Mutating an antibody against a Bordetella STAS domain protein

The target is a predicted NTP binding protein from Bordetella that contains a STAS domain.

Target sequence: MVRFHTLRLDGELNIYRAQDTRQQLLRTVAGLASQPEPQALDIDLSGVSEIDTSGVQLLLATMRYAQSQGMDTRLVRHSVAVVEAMTLLGLDGYLSNTPQGKAAVQTQAPRPSADF

Starting antibody Fv, numbered sequentially along each chain: VH: QVQLVQSGAEVKKPGASVKVSCKASGYDFLDYLIHWVRQAPGQGLEWMGWIKPNSGKTNYAQKVQGRVTMTADTSTSTAYMDLRSLRSDDTAVYYCARNDVLKGLAVWGQGTTVTVSS VL: DIVMTQTPLSLSVTPGQPASISCKSSQSLMLSPDVHPLYWYLQKPGQPPQLLIYEHSKRASGVPDRFSGSGSGTDFTLKISRVEAEDVGIYYCMQNMELPTTFGQGTKVEIK

Backbone model:
Amino acid sequence: MVRFHTLRLDGELNIYRAQDTRQQLLRTVAGLASQPEPQALDIDLSGVSEIDTSGVQLLLATMRYAQSQGMDTRLVRHSVAVVEAMTLLGLDGYLSNTPQGKAAVQTQAPRPSADF
Amino acid sequence: QVQLVQSGAEVKKPGASVKVSCKASGYDFLDYLIHWVRQAPGQGLEWMGWIKPNSGKTNYAQKVQGRVTMTADTSTSTAYMDLRSLRSDDTAVYYCARNDVLKGLAVWGQGTTVTVSS
Amino acid sequence: DIVMTQTPLSLSVTPGQPASISCKSSQSLMLSPDVHPLYWYLQKPGQPPQLLIYEHSKRASGVPDRFSGSGSGTDFTLKISRVEAEDVGIYYCMQNMELPTTFGQGTKVEIK
Repeated sequence: MVRFHTLRLDGELNIYRAQDTRQQLLRTVAGLASQPEPQALDIDLSGVSEIDTSGVQLLLATMRYAQSQGMDTRLVRHSVAVVEAMTLLGLDGYLSNTPQGKAAVQTQAPRPSADF
Repeated sequence: QVQLVQSGAEVKKPGASVKVSCKASGYDFLDYLIHWVRQAPGQGLEWMGWIKPNSGKTNYAQKVQGRVTMTADTSTSTAYMDLRSLRSDDTAVYYCARNDVLKGLAVWGQGTTVTVSS
Repeated sequence: DIVMTQTPLSLSVTPGQPASISCKSSQSLMLSPDVHPLYWYLQKPGQPPQLLIYEHSKRASGVPDRFSGSGSGTDFTLKISRVEAEDVGIYYCMQNMELPTTFGQGTKVEIK
């Protein structure tokens, strides 16, 4: 049915790395969206040691663009750094985009297409 | 050759429904979104929504949310747009278009004229 | 919603002369230096729209090189270096960066 492709991001997701990481994510989205079989993208954040506002905005922009192309995306395996940054920015609703639709109280917006 | 062929013109009364078909050929129907875009007489293009044929997932423009249903029949490679509770301002040419990643709406159907009049 | 604003809404051009159409978006369309989901379409009389320019500056297959797209951020331009009779129609810009997909109002190009 739908095949989930996992792209793991490691290290720092900050203003200094943003352009390279952005290009990687957008190439992955474009490549998967053009595949003969339907694809979805899991962005594995378990290796992310640091993230700033630019890193968060990059993830959100990637998810919005993928949605415009009909591709499902999820942020998965959130590191402590990611959880702290998104909570500080009031974006912890995106942490609720887990499989199974299992929503904690902090995850009030489990609307995959509308969570952007 | 990639091609989208739509059903013929329709004349409807207010309150009725219309179902427009869009038959795809020349490519794997399951691999691309089908968008629906309409154009009222003398007006610009208005996006109505899209369907992902493989899953049936849809996204509708807010203006038509609640009155439109988009479906896809994968066995016939045909997308459908069903618009209910028709009003005179739904009079338009309705287009289907295939979304190509990066290239956007690259392939369009010929259009289906729907006229809503009492 | 991203609002797309075209100017002018109408253009009368002497054959062989250049034409220029502006499209402004209410938000930046620059996802990255290499990704701008901004598109130009021509709708000739009685026909469906046809793709001219994708990714703000790339010509679609079969589109003559007298058509060019440029711009970045919120400001985009379609240029026709020498307008020909077959270029008559309504030109639309479109963004596909985020839902809902939106179009400009259209620019009608006529030969005078």

All structures and binding outcomes here are computed rather than measured.

Which binds more strongly, the starting baseline or a mutant with N to L at heavy position 99 and L to P at light position 31?

Prediction: The baseline. Heavy N99 hydrogen bonds to target Q69, while light L31 rests against target L26 and Y65 and bonds to target R22 through its backbone. The mutant cannot be placed reliably. Leucine lacks asparagine's polar group and proline restricts the backbone, so either could be responsible.

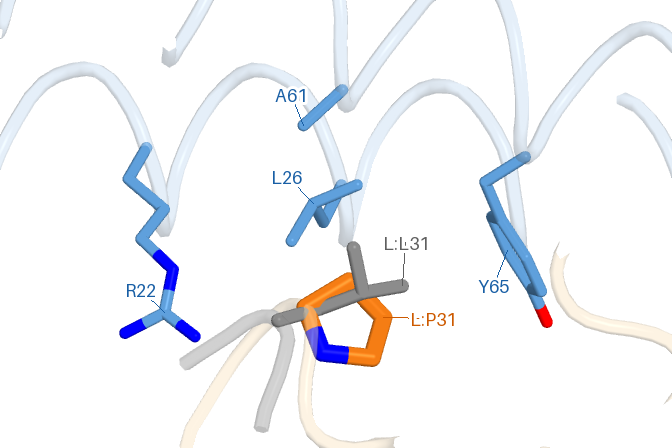
Light L to P at position 31 beside target R22, L26 and Y65, with the old side chain gray, the new one orange and target residues blue. Throughout, dashed lines are the polar contacts of just the one model drawn; only those that persist from model to model count as bonds in the text.

What is the expected outcome of V to I at heavy position 101 with S to R at light position 32?

Prediction: Binding is likely much impaired. Heavy V101 meets target A33 and light S32 meets target R22, but the mutant has no dependable bound structure. Two arginines may repel each other, or isoleucine may crowd the target helix.

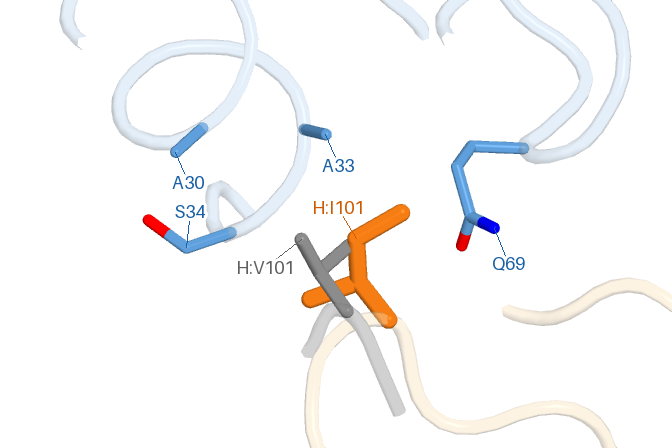
Heavy V to I at position 101 near target A30, A33, S34 and Q69.

Does L to T at heavy position 33 reduce affinity?

Prediction: Yes, affinity seems to fall sharply. Heavy L33 lies against target Q69 and G70, where a helix ends. With threonine, no convincing complex emerges. This single mutation suggests that a shorter, more polar side chain cannot replace leucine's packing.

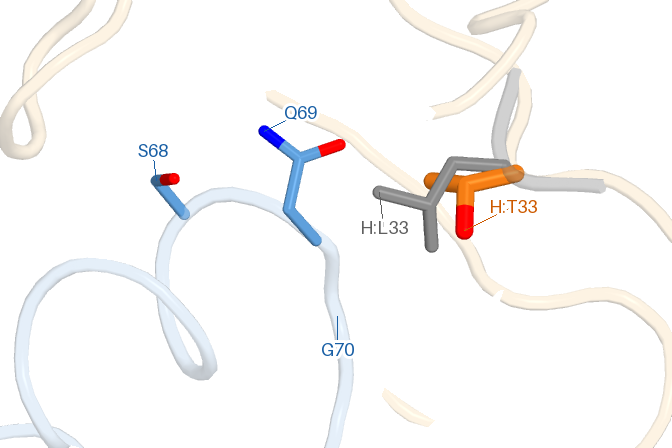
Heavy L to T at position 33, overlaid on the baseline pose, with target S68, Q69 and G70.

Does a mutant with D to S at heavy position 31 and P to L at light position 37 enhance binding?

Prediction: Yes, and it becomes the baseline. Heavy D31 sits against target P36, whereas serine only grazes target Q35 and P36. Light L37 keeps proline's contact with target Y65. Elsewhere, heavy L102 gains target A30, and light L31 loses its backbone bond to target R22. Removing a charge or freeing the light loop may help, but neither mutation is tested alone.

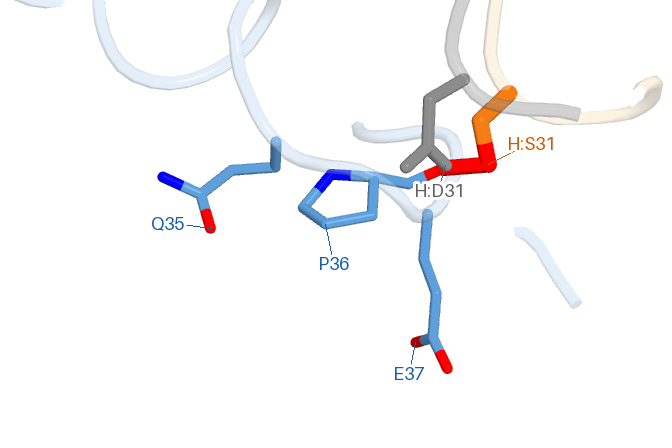
Heavy D to S at position 31 beside target Q35, P36 and E37.

Do D to E at heavy position 100, N to D at light position 96 and M to Y at light position 97 bring stronger binding?

Prediction: No, binding weakens. Both light positions go from glancing contacts to firm ones: D96 hydrogen bonds to target Q69, and Y97 meets target A61 and bonds to target R64. Heavy position 100 has no lasting contact either way. However, heavy V101 trades target A33 for Y65 and heavy L102 loses target A30, which may outweigh the gains.

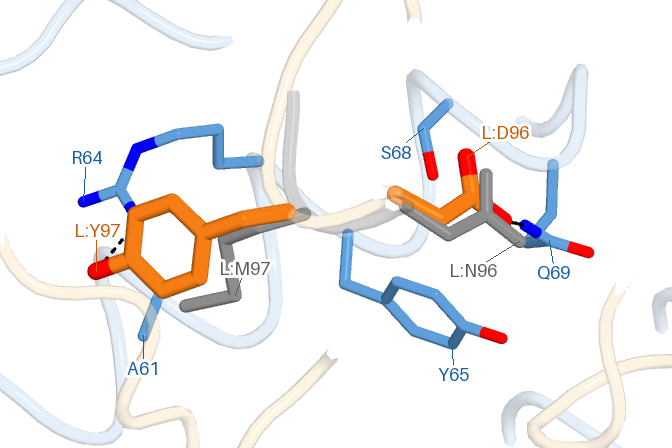
Light M to Y at position 97 and N to D at position 96 near target A61, R64 and Q69, with the old binder overlaid on the new pose.

Which ranks higher, the baseline or a mutant with L to Y at heavy position 33 and T to S at heavy position 58?

Prediction: The baseline binds far more strongly. Heavy T58 has no steady hold on the target, so suspicion falls on tyrosine, which may be too bulky for leucine's place against target Q69 and G70. The mutant's placement is too uncertain to confirm this.

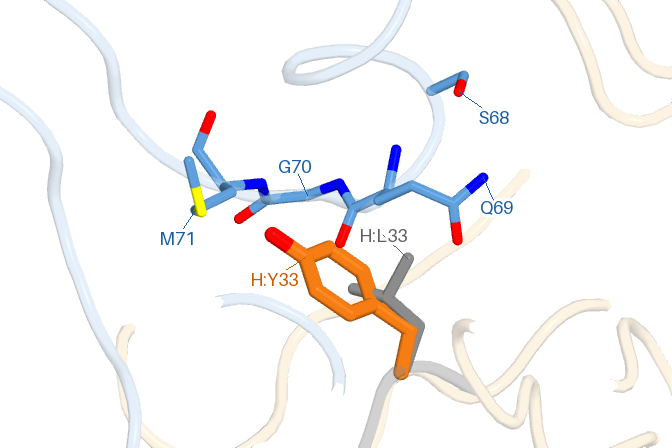
Heavy L to Y at position 33, overlaid on the baseline pose, with target S68 through M71.

What should we expect from L to P at heavy position 33 with S to G at light position 32?

Prediction: Much weaker binding is likely, and no reliable complex forms. Light S32 only brushes target R27, so the likelier cause is proline, which could remove leucine's packing against target Q69 and G70 and distort the backbone.

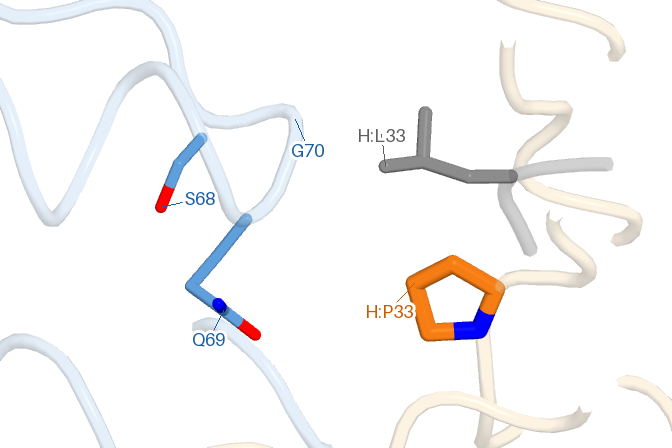
Heavy L to P at position 33 beside target S68, Q69 and G70.

Does L to N at heavy position 33 with P to L at light position 33 lower affinity?

Prediction: Yes, affinity seems to decrease. Heavy N33 replaces packing against target Q69 and G70 with a hydrogen bond to the Q69 backbone. Light position 33 shifts from target Q23 to Q19, and light L99 loses target Q67. A polar bond may be a poor exchange for leucine's fit, although the light mutation could contribute.

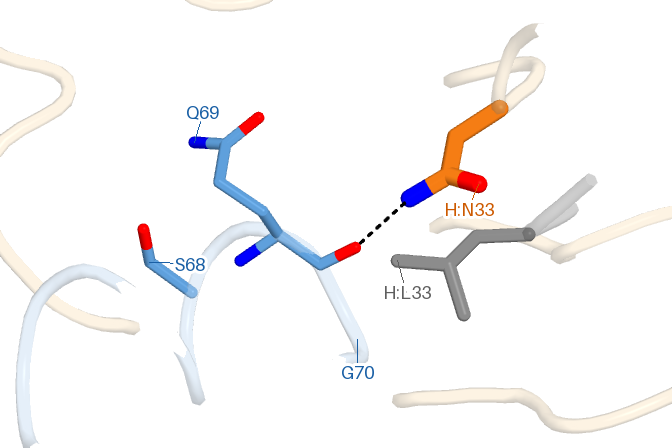
Heavy L to N at position 33 beside target S68, Q69 and G70.

Does S to G at light position 32 alone enhance binding?

Prediction: Yes, and this mutant is the new baseline. Serine skims target R27 and glycine skims target R22, so the contacts do not explain the gain. The result does point to heavy P33 as the problem in the earlier pairing.

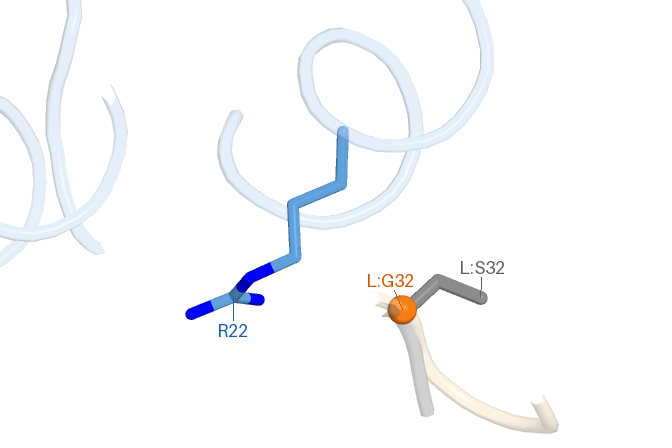
Light S to G at position 32 near target R22, with the old binder overlaid on the new pose.

Do V to Q at heavy position 101 and M to F at light position 97 produce stronger binding?

Prediction: No, binding weakens. Heavy V101 nestles against target A30, A33 and Q69, which glutamine only grazes, and heavy L102 loses target A30. Light F97 gains firmer contact with target A61. The target's two alanines beside heavy position 101 may prefer a compact, nonpolar partner.

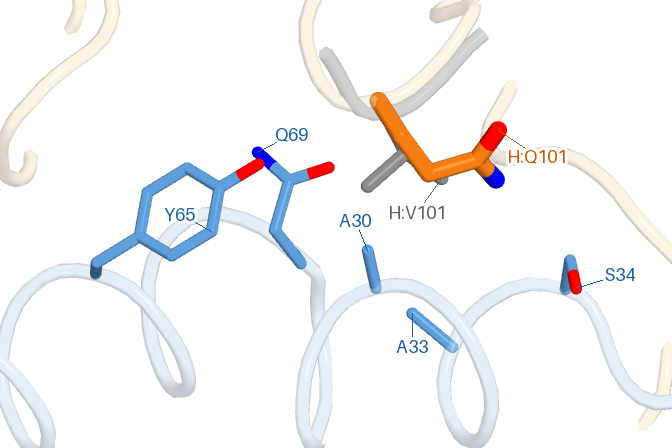
Heavy V to Q at position 101 among target A30, A33, Y65 and Q69.

Which binds more strongly, the baseline or a mutant with L to I at heavy position 102, P to H at light position 33 and L to H at light position 99?

Prediction: The baseline, by a wide margin. Heavy L102 covers target L26 and A30, light P33 meets target Q19, and light L99 meets target Q67 and S68. Reshaping all three sites may be too disruptive, but without a trustworthy mutant structure the cause stays unclear.

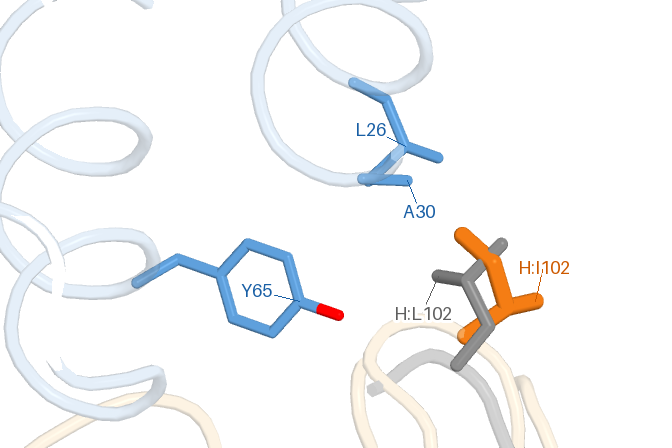
Heavy L to I at position 102 near target L26, A30 and Y65.

What is the expected outcome of G to S at light position 32, V to F at light position 35 and N to D at light position 96?

Prediction: Binding is likely improved, and the mutant becomes the baseline. Unlike glycine, light S32 packs against target A18 and R22 and hydrogen bonds to R22. Light F35 keeps valine's contact with target L26 and also reaches R22. Light D96 retains a backbone bond to target S68, adding contact with target Y65 and a bond to Q69. These gains plausibly outweigh packing lost elsewhere, though no single mutation can take the credit.

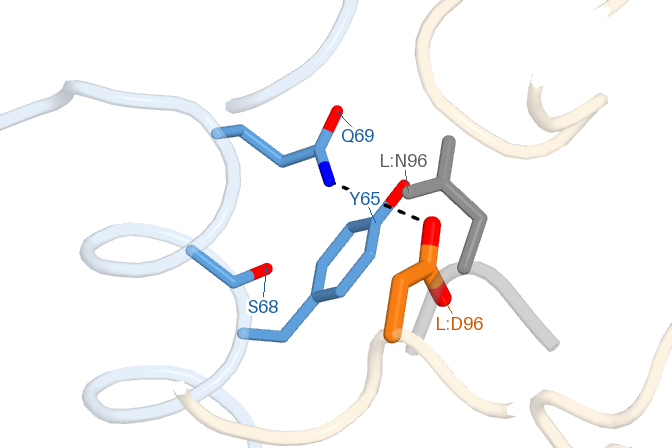
Light N to D at position 96 beside target Y65, S68 and Q69.

Does M to L at light position 30 reduce affinity?

Prediction: Yes, affinity seems to drop greatly. Methionine only brushes target A61, and leucine makes no lasting contact. Yet heavy L102 loses target L26, light S32 loses target A18, and heavy K52 moves its bond from the backbone of target G70 to that of Q69. Methionine may therefore support the interface indirectly by shaping its loop.

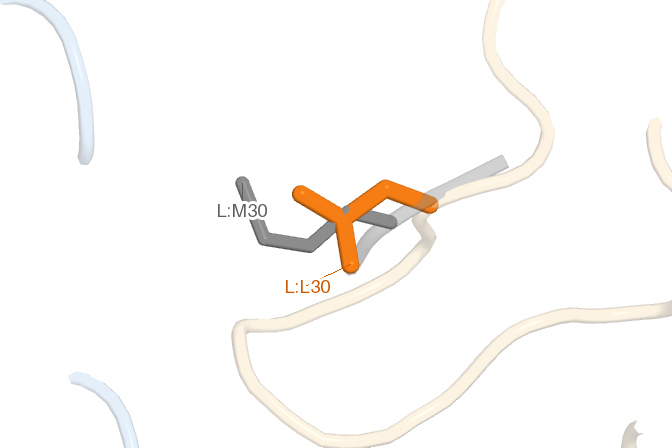
Light M to L at position 30, with no target residue close enough to draw.

Do S to D at light position 32, L to P at light position 37 and D to N at light position 96 bring stronger binding?

Prediction: No, binding weakens greatly. Light D32 forms a salt bridge with target R22 but loses A18. Light P37 still meets target Y65, while light N96 keeps only the backbone bond to target S68. Heavy W50 also loses its bond to that serine's backbone. The new charge pair apparently cannot compensate.

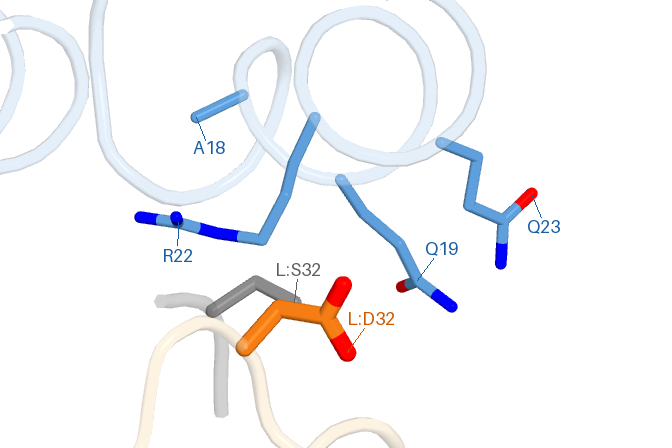
Light S to D at position 32 near target A18, Q19, R22 and Q23.

The best design carries D to S at heavy position 31, V to F at light position 35, P to L at light position 37 and N to D at light position 96. It is predicted to bind far better than the start, with a confidently modelled interface.

Final sequence: VH: QVQLVQSGAEVKKPGASVKVSCKASGYDFLSYLIHWVRQAPGQGLEWMGWIKPNSGKTNYAQKVQGRVTMTADTSTSTAYMDLRSLRSDDTAVYYCARNDVLKGLAVWGQGTTVTVSS VL: DIVMTQTPLSLSVTPGQPASISCKSSQSLMLSPDFHLLYWYLQKPGQPPQLLIYEHSKRASGVPDRFSGSGSGTDFTLKISRVEAEDVGIYYCMQDMELPTTFGQGTKVEIK

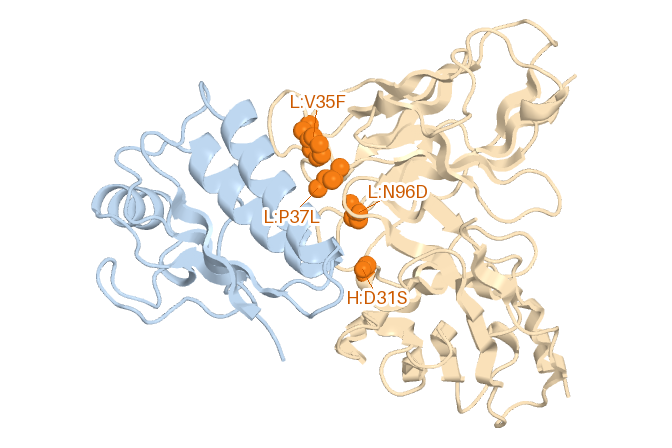
The final complex, with the target pale blue, the binder pale orange and side chains that differ from the start as orange spheres.

The predictions favor nonpolar cover for the target's helices: compact heavy V101 against target A30 and A33, heavy L102 and light L31 and F35 around target L26, and light L37 against target Y65. They also favor leucine at heavy position 33, beside target Q69, and methionine at light position 30.

Around that packing, the favored design places polar partners. Heavy N99 and light D96 bond to target Q69, heavy S31, W50 and K52 bond to the target backbone, and light S32 bonds to target R22. Salt bridges join light D34 to target R22, light E98 to target R64 and heavy K57 to target D72, although these go untested.

The predictions argue against replacing heavy L33 or light M30 and, less certainly, against enlarging heavy V101 or putting a charge at light position 32. They do not reliably reward a new hydrogen bond or salt bridge that comes at the expense of existing packing.